Engineer: The target is a putative peroxiredoxin: MATIKVGDAAPQGTFNYVPYSPELESGAACGIPVKLNIDEWKGKKVVLISVPGAFTPTCHVNHIPPYLEKFEEFKAKGVDVIAVLAANDAFVMSGWGRFLGFKDKILALSDTGAEWSKALGLTVDLSAVGFGTRTARYAIVLDDLKVKYLGVEPERGVTVSGAEAVLAAL

The starting binder is a nanobody, numbered sequentially along its chain: QVQLQESGGGLVQAGGSLRLSCTTSGFKNDNYEVSWFRQAPGEEREFVGRILVLTGIKRYADSVKGRFTISRDNAKNTFYLQMNSLKTEDTAVYYCAAIDFDHMYLYWGQGTQVTVSS

Predicted complex (target, then binder):
């Protein structure tokens, strides 16, 4: 159950990620994970998308690619940052982002241990089937760290967390 | 729209047999896994066995290997757990679960009680 609503401040927290650089595209370099504190998004409009896992079918095929395809539309609406998070570690997220072609347009973040999503009440327990605790499928728009939009998927599929739904809400 | 319904639980003597059923609905293809779990009072939920629906590949926990068998009916909407040579330590609430790998969505049944008396 979500514990956050439109109008609330985003909870404190950090993510881990490997910053993009062109050298990573060769496959010979892996980069070094660094932390991103959510306070770095003060004064910014951020679209943050959560998926249950990198490389999983709906995430990989249906959910995330439209955000890249519509990147310029998001920028035209004043979005400063688009980021995708999952409970996978930063190296997995980095590899997935490279596979999808994120480059420097979309951040691929590790919500390590699903800790930030847990503070929102937006986790799913898949431990019984070998996936551990994961983040739910959702999209959230932050404006100066305040929640402007929250779309949590109530069932399998991509609806309120998809790129079209989020664009319509900007 | 996905639903799981267990049935077939009950009281049985040690050494006996029981067959549990898990009826599935709402899946549009076979790209999912059906698993059986059990939970005794005061204990954590324990894996019993699984079937990868698309391939038919099965795996069982060591504690039930050779005694329990998973199968699927001809109509392809019901999965069975055949439990043979039951022991009192098999007493538990048995759950079927299904994971939709396309969406990473896990569904649980309500559970059915199995009680094995000595």
């Amino acid at each position: 159950m979500a514990t956050i609503k439109v109008g609330d401040a985003a909870p404190q927290g950090t993510f881990n990620y490997v910053p993009y650089s062109p050298e990573l595209e060769s496959g010979a370099a892996c980069g070094i994970p660094v932390k991103l504190n959510i306070d770095e998004w003060k004064g910014k409009k951020v679209v943050l998308i959560s998926v249950p896992g990198a490389f999983t079918p709906t995430c990989h095929v249906n959910h995330i690619p439209p955000y890249l395809e519509k990147f310029e539309e998001f920028k035209a609406k004043g979005v400063d940052v688009i980021a995708v998070l999952a409970a996978n570690d930063a190296f997995v997220m980095s590899g997935w982002g490279r596979f999808l072609g994120f480059k420097d347009k979309i951040l691929a973040l590790s919500d390590t241990g699903a800790e930030w999503s847990k503070a929102l009440g937006l986790t799913v327990d898949l431990s019984a089937v070998g996936f551990g605790t994961r983040t739910a499928r959702y999209a959230i728009v932050l404006d100066d760290l305040k929640v402007k939009y929250l779309g949590v998927e109530p069932e399998r599929g991509v609806t309120v967390s998809g790129a079209e739904a989020v664009l319509a809400a900007l | 729209q996905v639903q799981l319904q267990e049935s077939g639980g009950g009281l049985v003597q040690a050494g006996g047999s029981l067959r549990l059923s898990c009826t599935t609905s709402g899946f549009k293809n076979d790209n999912y896994e059906v698993s059986w779990f059990r939970q005794a009072p005061g204990e954590e939920r324990e894996f019993v066995g699984r079937i990868l629906v698309l391939t038919g590949i099965k795996r069982y926990a060591d504690s039930v290997k050779g005694r329990f068998t998973i199968s699927r009916d001809n109509a392809k909407n019901t999965f069975y757990l055949q439990m043979n040579s039951l022991k009192t330590e098999d007493t538990a609430v048995y759950y079927c679960a299904a994971i939709d790998f396309d969406h990473m969505y896990l569904y649980w049944g309500q559970g059915t009680q199995v009680t094995v008396s000595s």

Analyst: All structures and binding outcomes here are predictions from modeled complexes, not measurements.

Engineer: How do the binder changes Asp102→Ser and Met104→Leu affect binding?

Analyst: They erode predicted binding. Asp102 hydrogen-bonds through its backbone to target Thr58, and Met104 nestles among target Pro52, Thr56, Leu126 and Phe131. Branched leucine may fit there less well, but the variant has no reliable placement to confirm that.

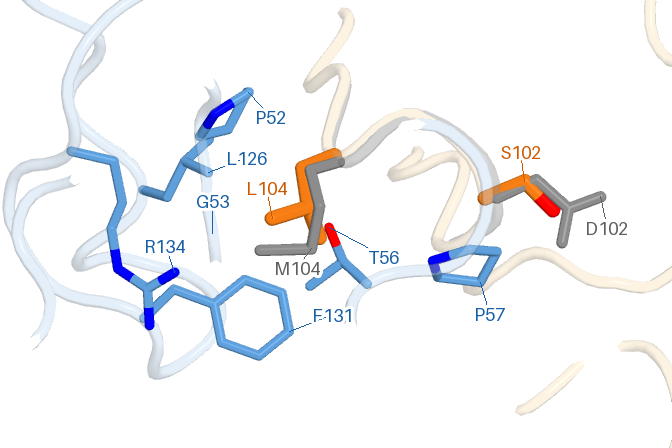
Met104→Leu and Asp102→Ser near target Pro52, Thr56, Leu126 and Phe131, with old side chains gray, new ones orange and target residues blue. Only one of the repeated predictions is pictured each time, with dashes for its possible hydrogen bonds; some don't hold up in repeat predictions, and the text doesn't count them.

Engineer: Are Gly26→Gln and Phe101→Ile harmful or helpful?

Analyst: Harmful, by prediction. In the starting design, CDR1's Gly26 backbone bonds to target Arg156, and CDR3's Phe101 rests against target Phe131. The variant's position is uncertain, so the cause stays open.

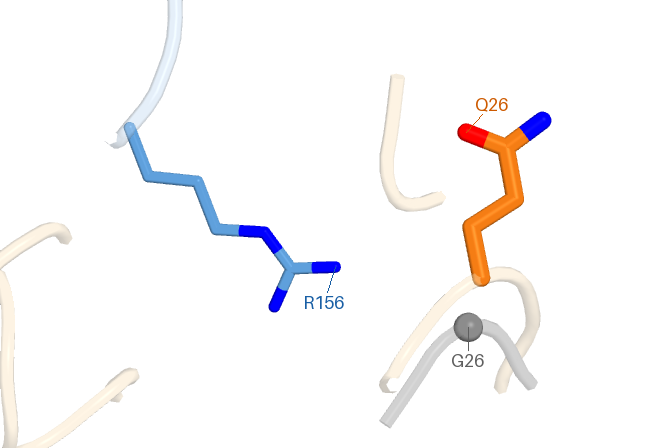
Gly26→Gln beside target Arg156.

Engineer: Is Ile99→Leu with His103→Tyr an improvement or a regression?

Analyst: A predicted improvement, making it the incumbent on which further changes build. Leu99 keeps the hydrophobic contacts with target Val129 and Phe131. Tyr103 retains target Thr58, Arg137 and Arg156 and also reaches Gly157, while binder Asp100 and Tyr107 settle against Arg156. Fuller packing may explain the gain.

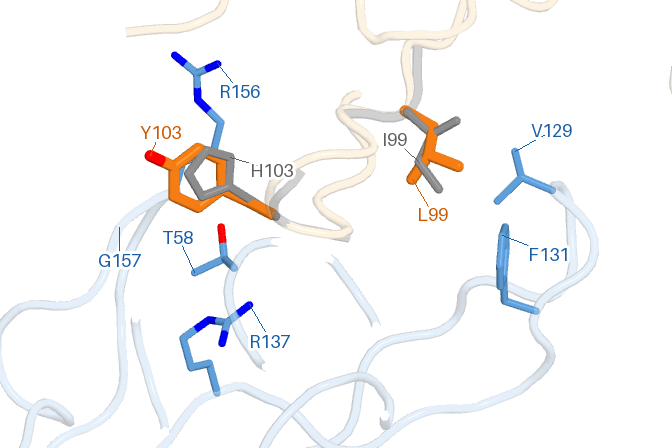
His103→Tyr and Ile99→Leu with target Thr58, Val129, Phe131, Arg156 and Gly157.

Engineer: What do Asp102→His and Tyr103→His do to binding?

Analyst: They sharply erode it in the prediction. Restoring histidine at 103 presumably gives up the reach to target Gly157, and position 102 loses its negative charge. Without a dependable pose, the size of the drop is unexplained.

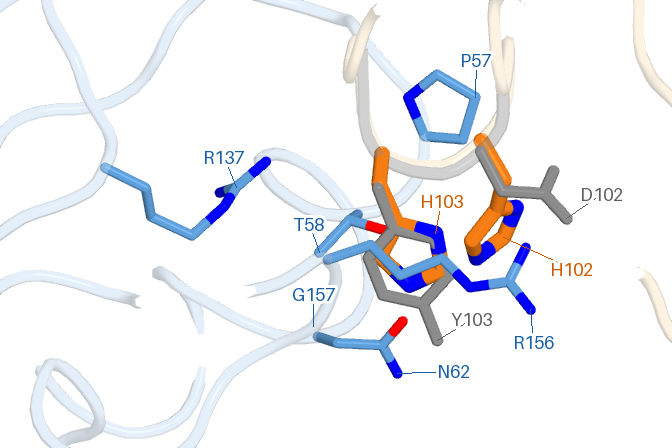
Tyr103→His and Asp102→His near target Thr58, Arg137, Arg156 and Gly157.

Engineer: Do Leu99→Phe and Asp100→Gln harm or help the complex?

Analyst: Neither; the prediction is roughly neutral, and the incumbent stays. Phe99 adds target Leu126 to Val129 and Phe131, while Gln100 loses the salt bridge to target Arg156. Extra hydrophobic contact may offset the lost charge pairing.

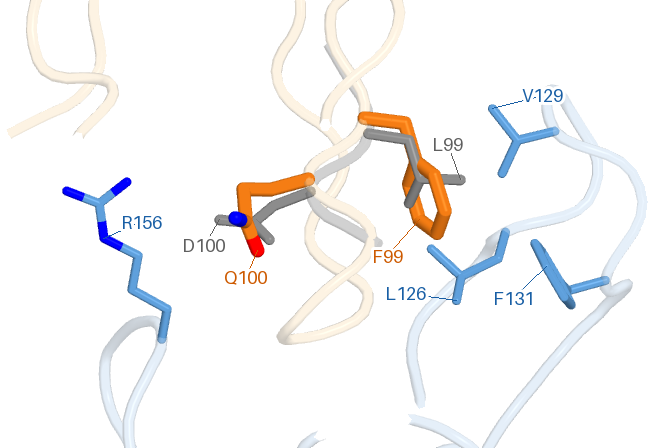
Leu99→Phe and Asp100→Gln with target Leu126, Val129, Phe131 and Arg156.

Engineer: Is Lys28→Thr with Tyr105→Arg a step forward or back?

Analyst: Forward in predicted binding, and both changes are kept. Thr28 grazes target Arg156, where lysine had no stable contact. Arg105 still lies against target Glu155 and Arg156 but loses tyrosine's hydrogen bonds to the target backbone at Glu153, Pro154 and Glu155. The contacts don't explain the gain, though the rearranged charges might contribute.

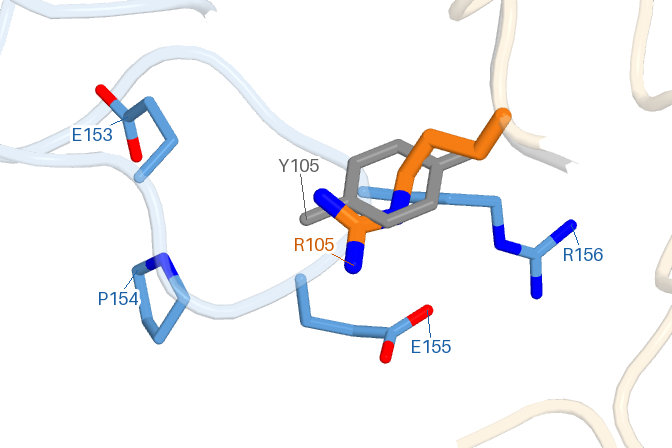
Tyr105→Arg beside target Glu153, Pro154, Glu155 and Arg156.

Engineer: How does binding respond to Gly26→Asn and Asp100→Tyr?

Analyst: It is expected to weaken. Asn26 preserves the backbone bond to target Arg156. Tyr100 leans on that arginine but cannot replace aspartate's salt bridge, and binder Arg105 loses contact with it too. The missing charge pair is a plausible cost.

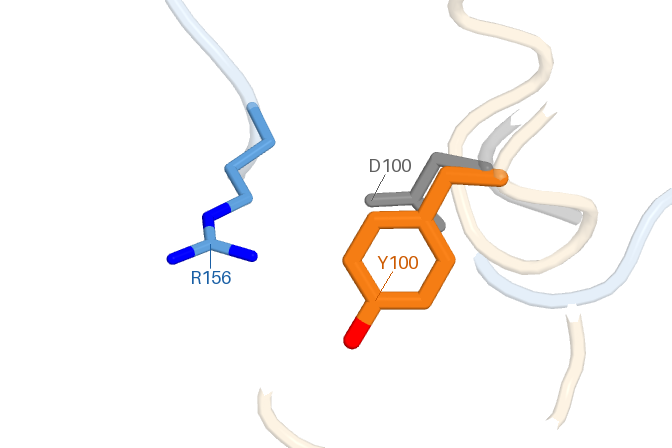
Asp100→Tyr beside target Arg156.

Engineer: Are Tyr103→Gln and Tyr107→Met helpful or harmful?

Analyst: Harmful in the model. Gln103 gains hydrogen bonds to target Thr58 and Gly157, but Met107 loses tyrosine's bond to target Glu155. Binder Gly26 and Arg105 also let go of target Arg156. These losses seem to outweigh the gains, including a salt bridge from binder Asp102 to that arginine.

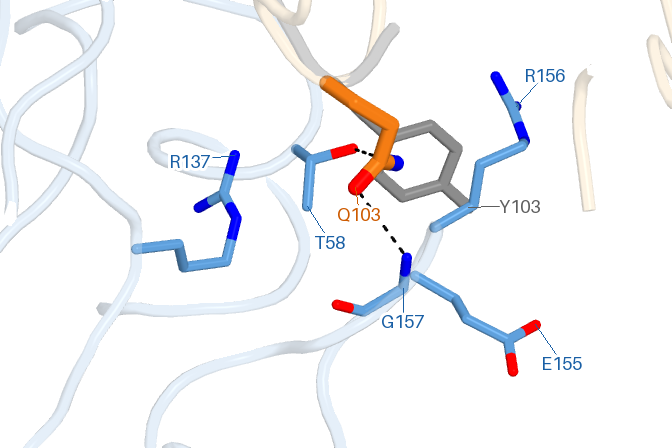
Tyr103→Gln among target Thr58, Arg137, Arg156 and Gly157.

Engineer: Does Asp100→Gly with Leu106→Glu improve on the incumbent or regress?

Analyst: It is a large predicted regression. Glycine cannot form the salt bridge to target Arg156, and glutamate brings charge where Leu106 covers target Leu126 and Val129. Both look costly, although the variant finds no convincing binding position.

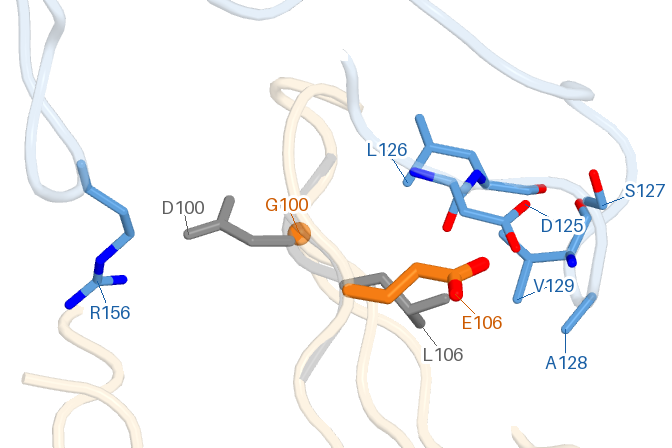
Leu106→Glu and Asp100→Gly laid onto the earlier design's pose, near target Leu126, Val129 and Arg156.

Engineer: What is the effect of Tyr103→Asp and Arg105→Ile?

Analyst: They boost predicted binding, giving a new incumbent. Asp103 keeps contact with target Thr58 and Arg156, adds hydrogen bonds to Thr58 and the Gly157 backbone, and forms a salt bridge with target Arg137. Ile105 leaves target Glu155 but stays against Arg156, without a like charge. Both changes plausibly suit these arginines, so neither gets sole credit.

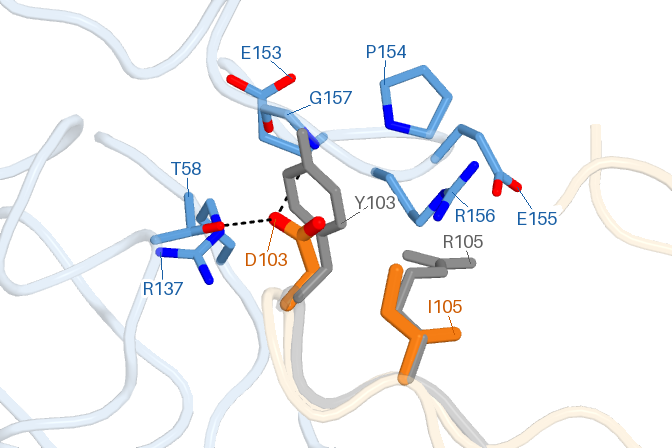
Tyr103→Asp and Arg105→Ile with target Thr58, Arg137, Glu155, Arg156 and Gly157.

Engineer: Do Gly26→Ala and Leu99→Ser help or hurt?

Analyst: They are predicted to hurt badly. Ala26 loses the backbone bond to target Arg156. Small, polar Ser99 only brushes target Val129 and leaves Phe131, probably uncovering the hydrophobic patch. Binder Asp103 also loses its salt bridge to target Arg137.

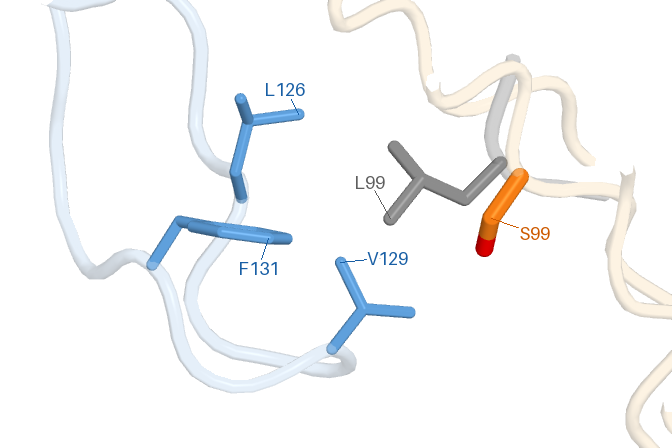
Leu99→Ser near target Leu126, Val129 and Phe131.

Engineer: Is Gly26→Trp with Ile105→Lys an advance or a setback?

Analyst: A major setback for computed binding. Trp26 trades the backbone bond to target Arg156 for packing, and Lys105 contacts target Glu155 instead of Arg156, perhaps repelled by the arginine. New salt bridges from binder Asp102 and Asp103 to Arg156 do not rescue it.

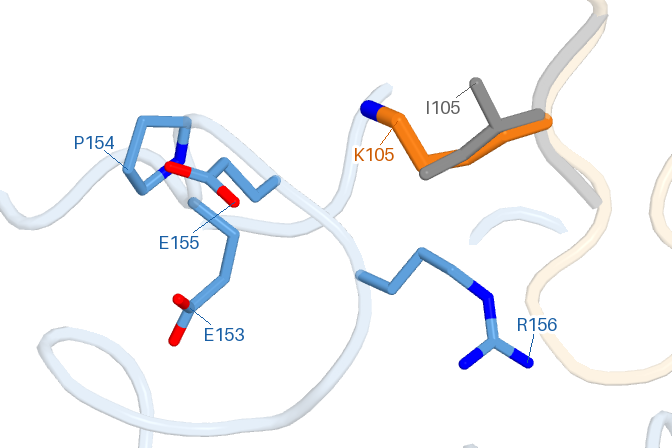
Ile105→Lys beside target Glu153, Pro154, Glu155 and Arg156.

Engineer: How do Leu99→Val and Leu106→Ile change binding?

Analyst: They greatly erode modeled binding. Val99 keeps target Val129 but loses Phe131, while Ile106 keeps target Leu126 but loses Val129. Both remain hydrophobic, which suggests that this patch also demands reach and shape.

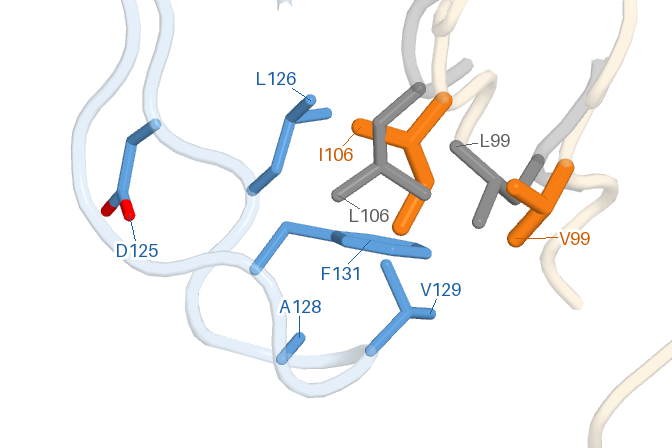
Leu106→Ile and Leu99→Val with target Leu126, Val129 and Phe131.

Engineer: Are Phe101→Pro and Asp103→Glu good or bad for the complex?

Analyst: Bad, according to the prediction. Glu103 preserves aspartate's polar contacts, including the salt bridge to target Arg137. Pro101 gives up a faint contact with target Phe131, and binder Leu99 loses that residue too. Proline's rigidity or glutamate's length may shift the loop.

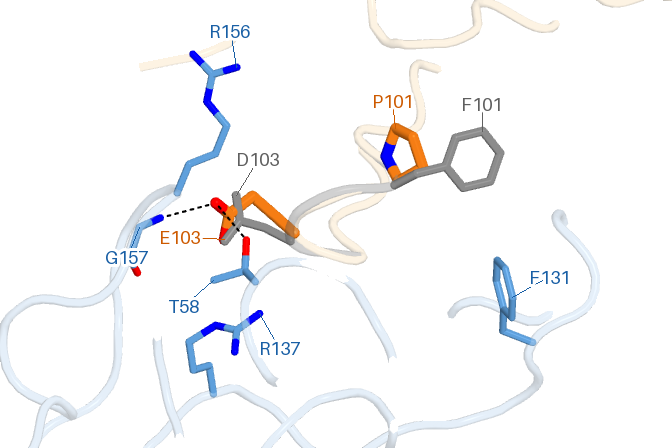
Asp103→Glu and Phe101→Pro near target Thr58, Phe131, Arg137 and Arg156.

Engineer: Is Asp102→Val with Met104→Ile an improvement or a regression?

Analyst: A predicted regression. Val102 keeps the backbone bonds to target Thr58, but Ile104 no longer reaches target Leu126. Binder Asp100 and Asp103 also lose their salt bridges, so the disturbance appears to spread along CDR3.

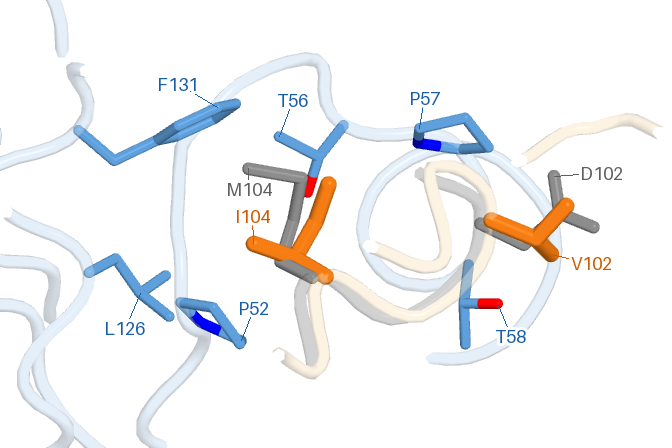
Met104→Ile and Asp102→Val with target Pro52, Thr56, Thr58, Leu126 and Phe131.

Engineer: What happens to binding with Leu99→Val and Asp102→Tyr?

Analyst: It is expected to fall steeply. Tyr102 keeps the bonds to target Thr58 and adds Pro57, but Val99 again misses target Phe131, and binder Asp103 loses its salt bridge. Both Val99 variants fare very poorly, suggesting valine is too short, though neither isolates it.

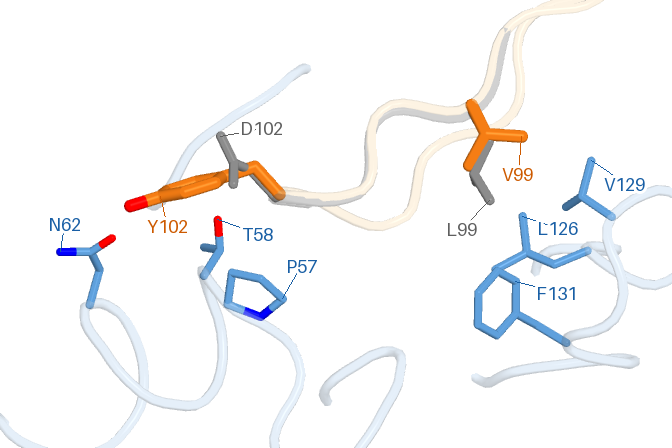
Asp102→Tyr and Leu99→Val near target Pro57, Thr58, Val129 and Phe131.

Engineer: Would Gly26→Glu and Leu99→Glu harm or help?

Analyst: The predicted harm is severe. Glu99 would put a charge against target Val129 and Phe131, and Glu26 might disturb the backbone bond to target Arg156. That is inference, since this variant cannot be placed reliably.

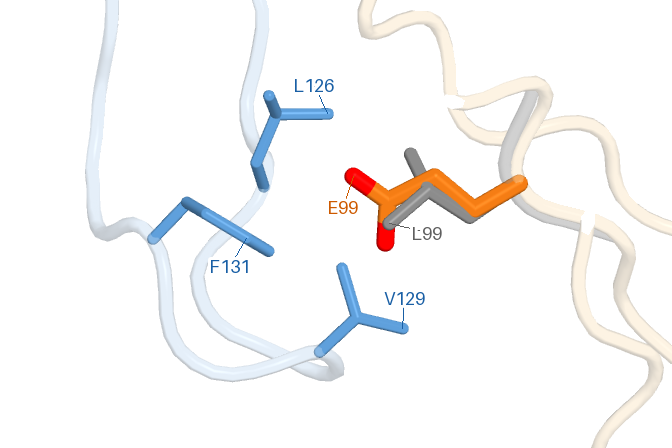
Leu99→Glu laid onto the earlier design's pose, near target Leu126, Val129 and Phe131.

Engineer: Does Leu99→Trp with Met104→Trp gain or lose ground against the incumbent?

Analyst: It loses considerable ground in predicted binding. Both rings keep the old contacts, with Trp99 adding target Leu126 and Trp104 adding target Arg134. Yet binder Gly26 loses its bond to target Arg156, Asp103 its salt bridge to target Arg137, and Leu106 its contact with target Val129. The bulk may displace other parts of the interface.

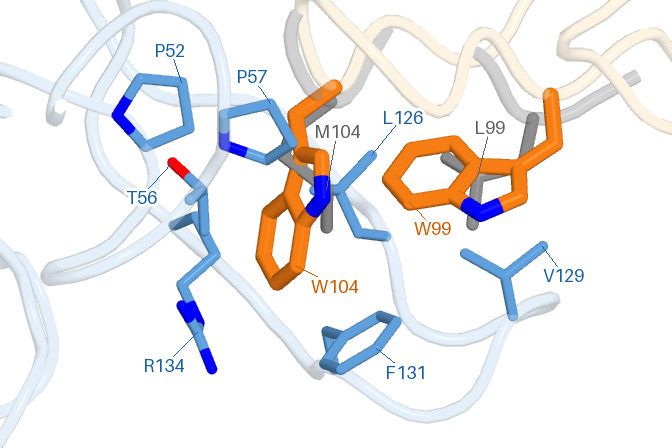
Met104→Trp and Leu99→Trp among target Pro52, Thr56, Leu126, Val129, Phe131 and Arg134.

Engineer: Which design comes out best overall?

Analyst: The one carrying Lys28→Thr, Ile99→Leu, His103→Asp and Tyr105→Ile relative to the start. Its predicted binding is far better, with moderate confidence in the interface. Its sequence is: QVQLQESGGGLVQAGGSLRLSCTTSGFTNDNYEVSWFRQAPGEEREFVGRILVLTGIKRYADSVKGRFTISRDNAKNTFYLQMNSLKTEDTAVYYCAALDFDDMILYWGQGTQVTVSS

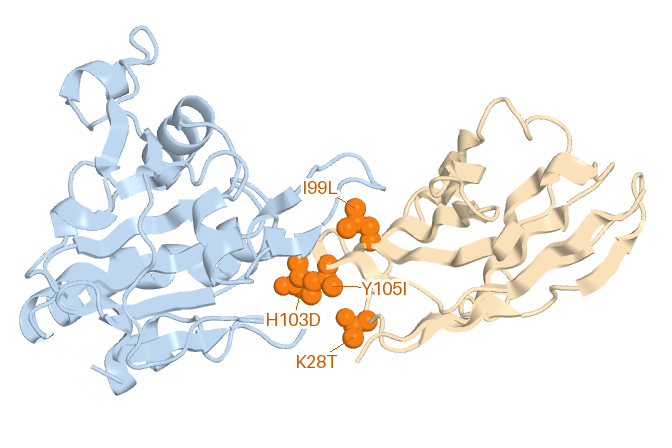
The whole final complex, target pale blue and binder pale orange, with side chains that differ from the start as orange spheres.

Engineer: What does this target want from a binder?

Analyst: The predictions favor a CDR3 that serves both a hydrophobic surface and a basic one. For the first, they favor leucines at 99 and 106 over target Leu126, Val129 and Phe131, with flexible Met104 extending to target Pro52 and Thr56. The binder's framework Phe37 and Trp108 cover target Ala128.

For the second, they favor Asp100 paired with target Arg156, Asp103 paired with target Arg137, and uncharged Ile105 alongside Arg156. Backbone bonds from binder Gly26 to target Arg156 and from binder Asp102 to target Thr58 complete the site.

Because the changes come in pairs, individual preferences remain inferences. The predictions argue against short or polar residues at 99, charge on the hydrophobic patch, paired tryptophans at 99 and 104, and replacing Gly26, Phe101 or Asp102.